User: The target is a dinitrogenase iron-molybdenum cofactor biosynthesis domain-containing protein from Acidobacteriota.

Target sequence: MKRIAIPLVGGKFSEHFGGAEQFALVAVDETTKKPTSIEVTAAPPHARGAFPAWLRERRVDAVIVGGIGGRASSMFSAYGIDVVTGVAGGDPAVLATAYVAGELSSRGSRCEGGHLHDCDHHEHP

Starting nanobody, numbered sequentially along the chain: QVQLVESGGGLVQPGRSLRLSCAASGYPIGLYSKAWYRQAPGKQRELVASINFLGSTDYADSVKGRFTISRDNGKNTVYLQMNSLKPEDTAVYYCNVGYGVYWGQGTQVTVSS

The predicted pose of the binder on its target:
Amino acid sequence: MKRIAIPLVGGKFSEHFGGAEQFALVAVDETTKKPTSIEVTAAPPHARGAFPAWLRERRVDAVIVGGIGGRASSMFSAYGIDVVTGVAGGDPAVLATAYVAGELSSRGSRCEGGHLHDCDHHEHP
Amino acid sequence: QVQLVESGGGLVQPGRSLRLSCAASGYPIGLYSKAWYRQAPGKQRELVASINFLGSTDYADSVKGRFTISRDNGKNTVYLQMNSLKPEDTAVYYCNVGYGVYWGQGTQVTVSS
């Protein structure tokens, strides 16, 4: 069983990891590659290192984001939690399933450094 | 994988109702977001109604108050109730699961005198 975290704002995929209001925690069966549950829970209060530590406590194996700050990324690396970057959006169950199936990997189309500026992207409509 | 089969389309007079069904097989779709799209001849496919994985619904302005999306996870089915049909609702209607990932074959709805 893999546990995949997907940041949410307004019930939708949040491109910015640090801006999440909630997380969708998707459980995916590694054998069937199918989602088995989604738990949506409030993100912890914003504090330095709070999100990565909080997700580690919830036994998260991977996080799927648009952009993520270098500090948070380093903390996930130290915890052995995989981070997929450059994702523009999608249904949490689809994203998590694609990750477990090996069909989702980090993309170079997003800006590094924790926010999505300077790359001809639009604000979410 | 997931297979989607729409049904319930047909030819109806203006002002009448139709109920579209989208039966899913191969895997339960209850954890996915679901939607109905439509495409009229010569036009781009457009979103008609959606129900996200949390159960929140949204509708195109042109159908608000007339169309209702619903789901029955026990039957692995999503529905579109279409009331007060107008000629401009004439289109092929497509079931969609997972924000564009899984698509049905479509069912024709024709509203004409």

Reply: All structures and binding effects here are computed estimates, untested by experiment.

User: In the binder's CDR2, Ser56 makes no lasting contact with the target. Would you expect serine 56 to isoleucine to help engagement?

Reply: Yes, it should help, and this variant becomes the current lead. Ile56 rests against target Gly11, which binder Asn52 and Leu54 now also reach, while binder Phe53 picks up target Val40. The larger nonpolar side chain probably helps seat CDR2 against this target loop.

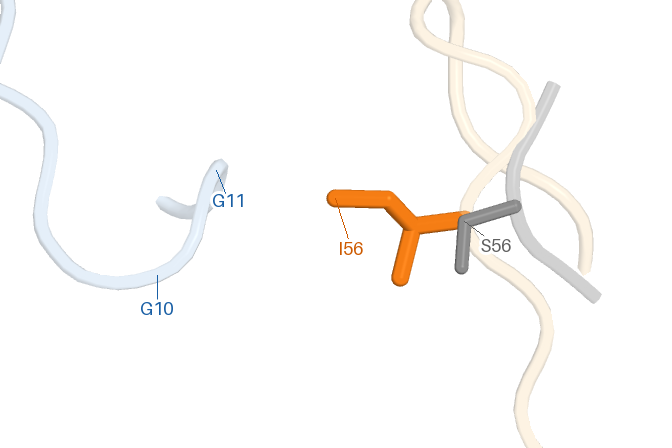
Serine 56 to isoleucine beside target Gly10 and Gly11, with the old side chain gray, the new one orange and target residues blue. These views use one predicted model apiece and draw its polar contacts as dashes; the discussion ignores those that don't recur across predictions.

User: Binder Leu31 lies along target Pro35 through Ile38, Tyr32 meets target Pro35, Ala93 and Val94, and Ile56 touches target Gly11. Give me a call on leucine 31 to valine, tyrosine 32 to arginine and isoleucine 56 to valine together: keep, cut, or indifferent?

Reply: Cut; predicted binding worsens sharply, and no reliable bound arrangement emerges. Shortening two nonpolar side chains and putting a charge on a largely nonpolar patch could each hurt, but their effects cannot be separated.

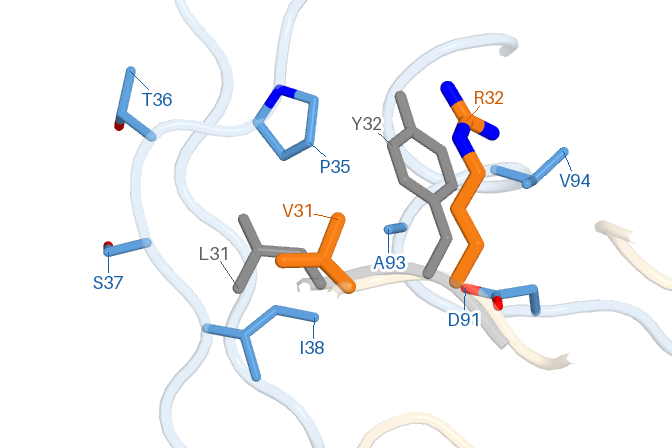
Leucine 31 to valine and tyrosine 32 to arginine, with target Pro35 through Ile38, Ala93 and Val94.

User: Phe53 in CDR2 sits against target Ile38, Val40 and Pro92. Is phenylalanine 53 to tyrosine an improvement over the current lead?

Reply: No, it is predicted to be a large step backward. Tyr53 touches the same three residues, though binder Ile56 loses target Gly11. The added hydroxyl may be costly to bury in this hydrophobic patch.

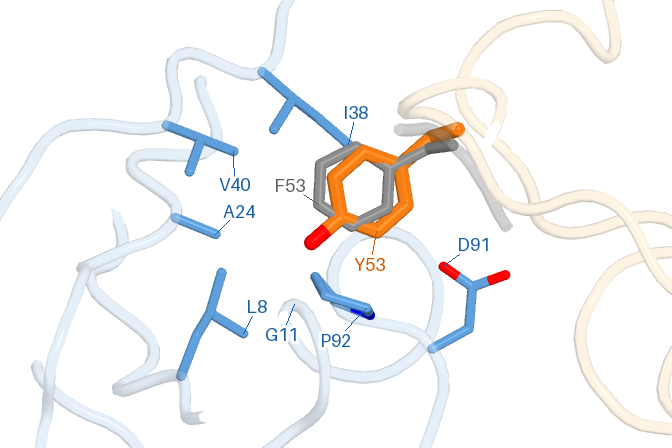
Phenylalanine 53 to tyrosine among target Leu8, Ile38, Val40 and Pro92.

User: Next door, Leu54 touches target Gly11 and Val40. Would ordering leucine 54 to valine give me a better binder?

Reply: No, the prediction is a roughly equivalent binder, so leucine stays. Val54 reaches only Gly11, and binder Phe53 trades target Val40 for Leu8. That exchange of nonpolar contacts may explain why the shorter side chain costs little.

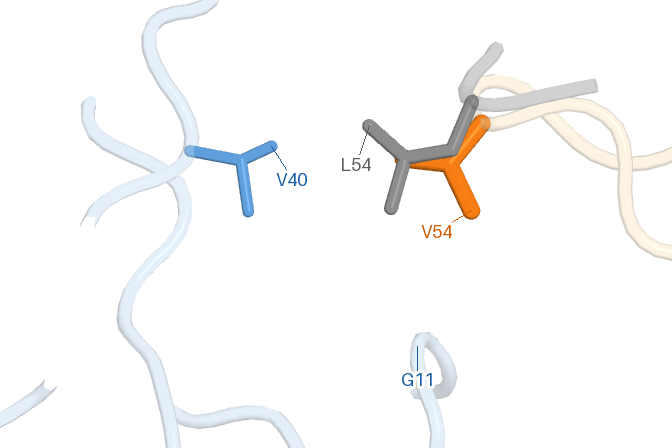
Leucine 54 to valine near target Gly11 and Val40.

User: Tyr27 in CDR1 leans on target Lys34 and Pro35 and hydrogen-bonds to the Pro35 backbone. Leu31 covers target Pro35 through Ile38, and Leu54 meets target Gly11 and Val40. Characterise the combined effect of tyrosine 27 to glutamine, leucine 31 to arginine and leucine 54 to isoleucine.

Reply: Strongly unfavourable: predicted binding suffers, and the binder has no dependable placement. Losing the ring at 27 or charging position 31 could disrupt packing along the target strand, but no single swap can be blamed.

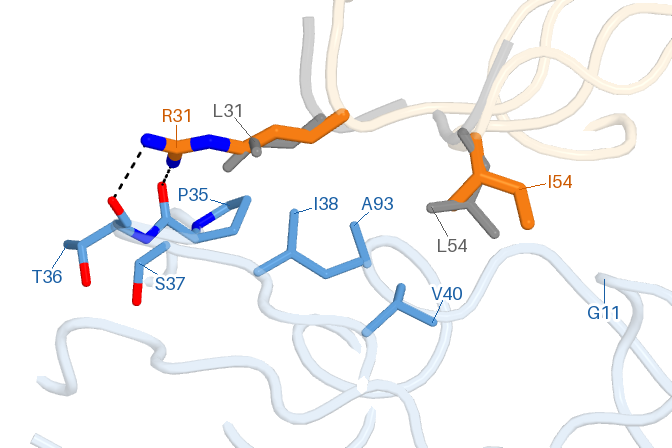
Leucine 31 to arginine and leucine 54 to isoleucine, with target Gly11, Pro35 through Ile38 and Val40.

User: Asn52 in CDR2 hydrogen-bonds to the backbone of target Gly11. Would you expect asparagine 52 to serine to help engagement?

Reply: No, it should hinder engagement. Ser52 has no persistent target contact, and binder Ile56 also leaves Gly11. Serine is probably too short to make the bond that steadies CDR2 in this lead.

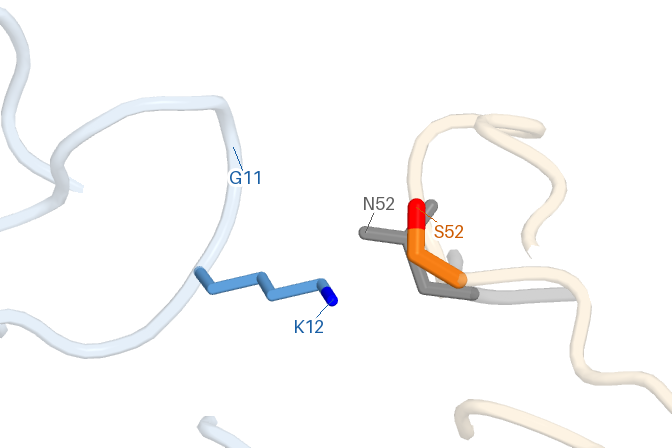
Asparagine 52 to serine beside target Gly11 and Lys12.

User: Tyr32 in CDR1 spans target Pro35, Ala93 and Val94. What is your call on tyrosine 32 to alanine: keep, cut, or indifferent?

Reply: Cut; modelled binding falls steeply. Ala32 only grazes target Asp91. Binder Pro28 gains target Pro35, but binder Tyr27 loses target Lys34 and its hydrogen bond, and the Asn52 bond goes too. The ring appears to bridge the target's strand and helix, supporting contacts well beyond its own.

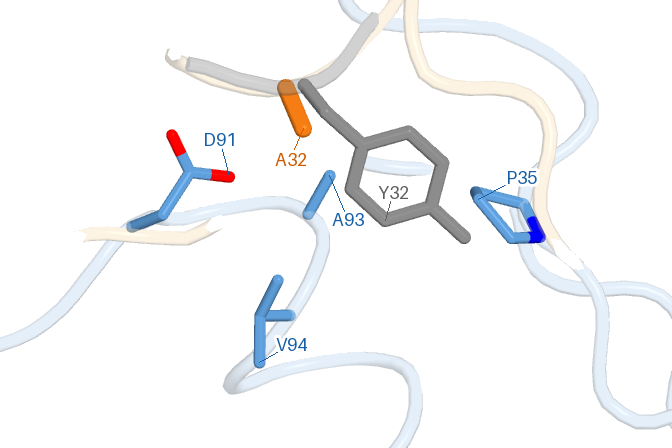
Tyrosine 32 to alanine, with target Pro35, Asp91, Ala93 and Val94.

User: Gly98 in CDR3 just brushes target Asp91 and Val94. Is glycine 98 to arginine an improvement over the current lead?

Reply: No, it is a predicted step backward. Arg98 contacts Val94 but forms no salt bridge with Asp91. Binder Tyr32 gains Asp91, while Tyr27 loses target Lys34 and its hydrogen bond, and Leu31 loses target Thr36. The added bulk seems to shift CDR1 along the interface.

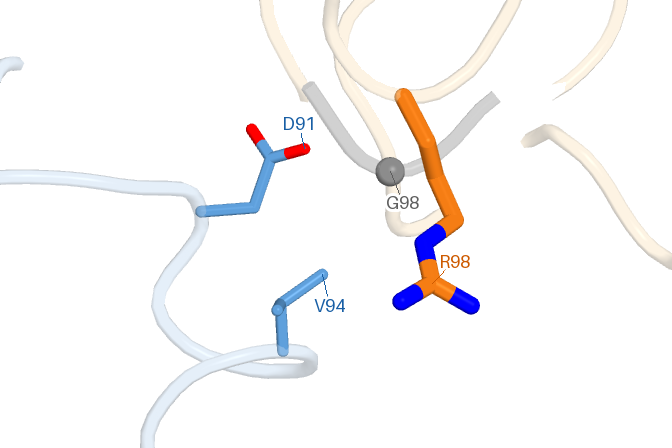
Glycine 98 to arginine near target Asp91 and Val94.

User: Tyr99 in CDR3 lies against target Gly90 and Asp91. Would ordering tyrosine 99 to aspartate give me a better binder?

Reply: Yes, a better binder is predicted, and it becomes the current lead. Asp99 gives up the ring's packing and hydrogen-bonds to the backbone of Asp91. That bond plausibly outweighs any repulsion between the two acidic side chains.

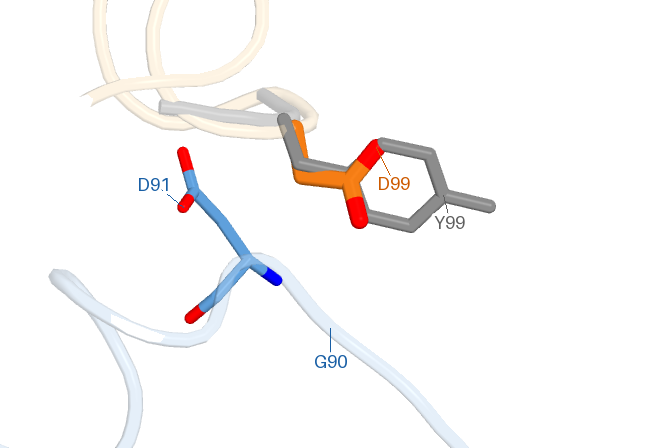
Tyrosine 99 to aspartate beside target Gly90 and Asp91.

User: Binder Phe53 still covers target Ile38, Val40 and Pro92. Characterise the effect of phenylalanine 53 to arginine.

Reply: Very unfavourable: computed binding suffers, with no trustworthy complex. A charge is probably hard to accommodate among these nonpolar residues, which fits the result with tyrosine.

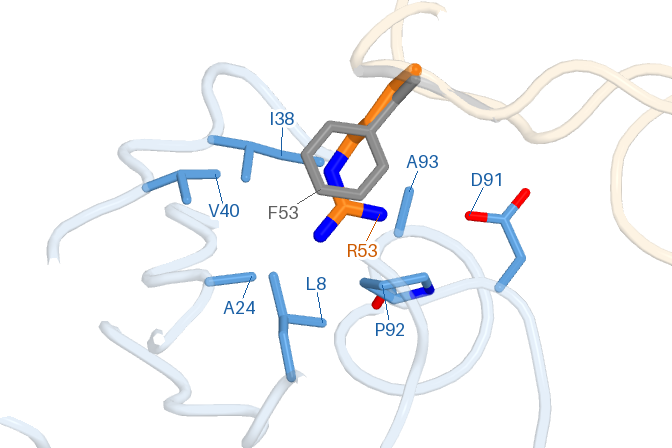
Phenylalanine 53 to arginine, laid onto the earlier design's pose, with target Leu8, Ile38, Val40 and Pro92.

User: Tyr27 holds target Lys34 and Pro35, Asn52 bonds to target Gly11, and Phe53 meets target Ile38, Val40 and Pro92. Would you expect tyrosine 27 to leucine, asparagine 52 to threonine and phenylalanine 53 to leucine together to help?

Reply: No, predicted engagement is about the same, so the current lead stands. Leu27 has no stable contact, Thr52 rests on target Gly11 and Lys12, and Leu53 keeps Ile38 and Val40. Binder Leu54 gains target Gln22 and Ile56 moves to target Gly10, while Leu31 loses target Thr36 and Asp58 loses a salt bridge to Lys12. Gains may offset losses, and position 53 notably stays hydrophobic.

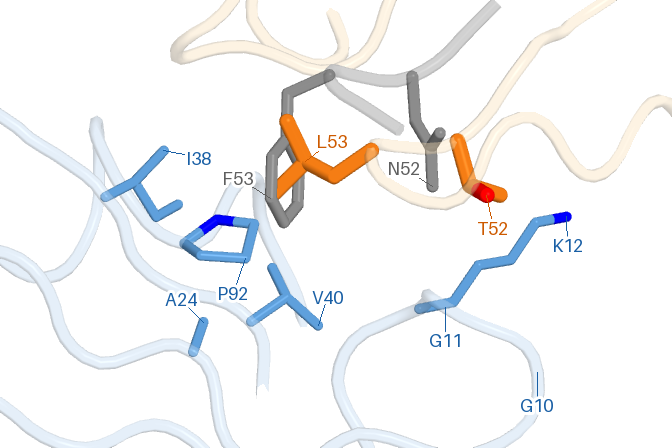
Phenylalanine 53 to leucine and asparagine 52 to threonine, with target Gly11, Lys12, Ile38, Val40 and Pro92.

User: Ser33 in CDR1 touches target Asp91 and hydrogen-bonds to it through the binder's backbone. Keep, cut, or indifferent on serine 33 to asparagine?

Reply: Keep; predicted binding improves, making this the current lead. Asn33 has the same contacts. Binder Leu54 and Ile56 leave target Gly11, Asp58 loses its salt bridge to target Lys12, and Asp99 sits close to the like charge of Asp91. These changes do not explain the gain.

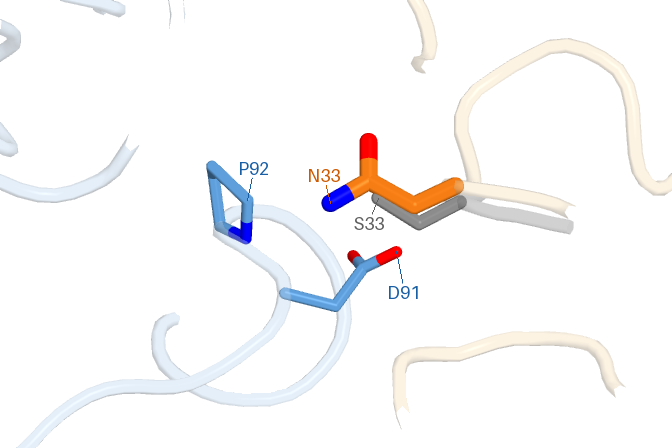
Serine 33 to asparagine beside target Asp91 and Pro92.

User: Tyr32 now touches target Pro35, Asp91, Ala93 and Val94. Is tyrosine 32 to phenylalanine an improvement over the current lead?

Reply: No, it is modelled as a step backward. Phe32 keeps all four partners, so the contacts offer no clear reason. The hydroxyl may contribute something subtle in this setting.

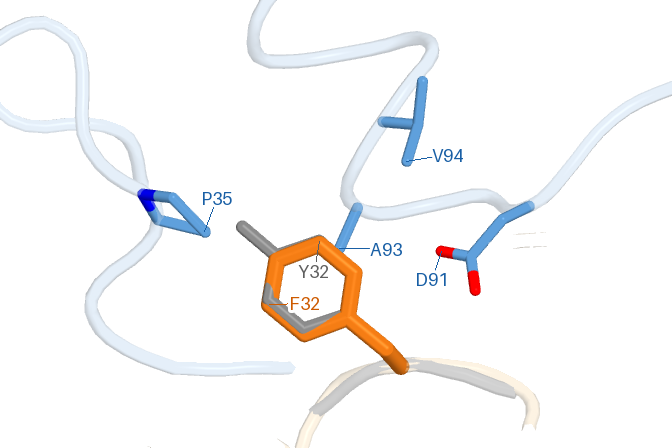
Tyrosine 32 to phenylalanine among target Pro35, Asp91, Ala93 and Val94.

User: Pro28 in CDR1 has no regular target contact, Tyr32 touches those same four residues, and Asn52 bonds to target Gly11. Would ordering proline 28 to leucine, tyrosine 32 to phenylalanine and asparagine 52 to serine together give me a better binder?

Reply: Yes, the prediction is a better binder, and all three swaps enter the current lead. Leu28 skims target Thr36, Phe32 keeps the ring's contacts, and Ser52 loses Gly11. Binder Gly26 gains a backbone hydrogen bond to target Lys34, while Tyr27 loses its bond to target Pro35. Phe32 and Ser52 each fared worse alone, so context matters. Removing proline may let CDR1 settle differently, but no variant isolates that swap.

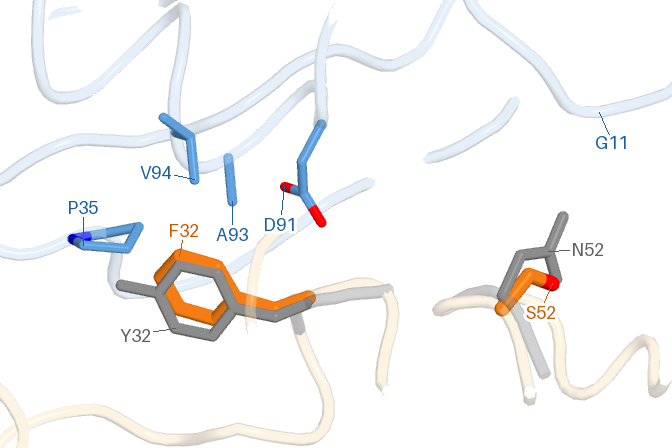
Tyrosine 32 to phenylalanine and asparagine 52 to serine, with target Gly11, Pro35, Asp91, Ala93 and Val94.

User: Binder Gly98 still makes only glancing contact with target Asp91 and Val94. Characterise the effect of glycine 98 to leucine.

Reply: Severely unfavourable: predicted binding suffers, and no convincing docked arrangement remains. Since charged and nonpolar replacements both hurt, this position probably lacks room or needs glycine's backbone flexibility.

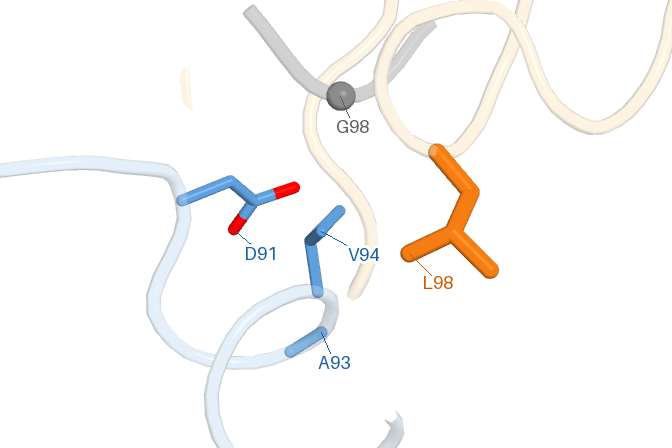
Glycine 98 to leucine near target Asp91, Ala93 and Val94.

User: Binder Tyr27 now rests on target Lys34 and Pro35 without its hydrogen bond. Would you expect tyrosine 27 to glutamate to help engagement?

Reply: No, it should hinder engagement, so tyrosine stays. Glu27 touches Lys34 without forming a salt bridge and loses Pro35. The nearby positive charge apparently does not make up for the ring's packing in this lead.

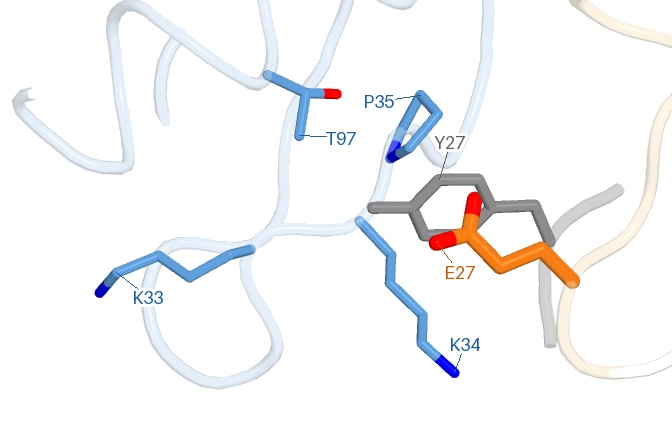
Tyrosine 27 to glutamate, with target Lys33, Lys34, Pro35 and Thr97.

User: Which design comes out best, and what does this target want from a binder?

Reply: The best design carries Leu28, Phe32, Asn33, Ser52, Ile56 and Asp99. It is predicted to bind far better than the starting nanobody, with a confidently modelled interface.

Final sequence: QVQLVESGGGLVQPGRSLRLSCAASGYLIGLFNKAWYRQAPGKQRELVASISFLGITDYADSVKGRFTISRDNGKNTVYLQMNSLKPEDTAVYYCNVGDGVYWGQGTQVTVSS

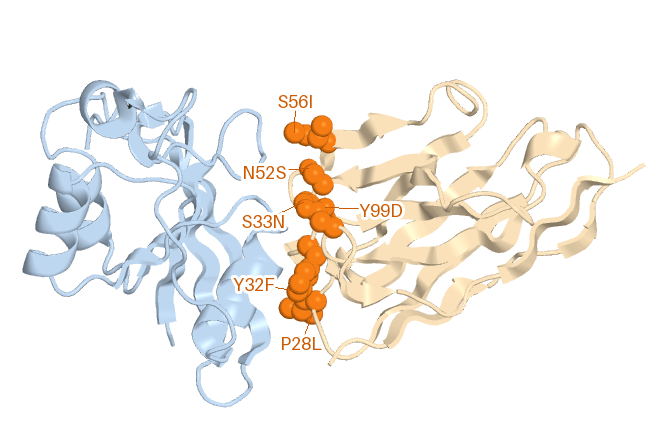
The whole final complex, with the target pale blue, the binder pale orange and side chains that differ from the start as orange spheres.

The predictions favor a mostly nonpolar interface with a few backbone hydrogen bonds. In CDR1, they favor tyrosine at 27 against target Lys34 and Pro35, leucine at 31 along target Pro35 through Ile38, and an aromatic ring at 32 bridging target Pro35, Ala93 and Val94. Position 31 was only varied alongside other swaps, so its preference is less certain.

In CDR2, position 53 is best kept hydrophobic against target Ile38, Val40 and Pro92, while 54 tolerates leucine or valine. Around target Asp91, the predictions favor asparagine at binder position 33, aspartate at 99 and glycine at 98, with binder Val101 against target Val94.

They disfavor a hydroxyl or charge at 53, bulk at 98, a small side chain at 32 and glutamate at 27. They also favor judging swaps in combination, because one that lowers predicted binding alone can still belong to a better design.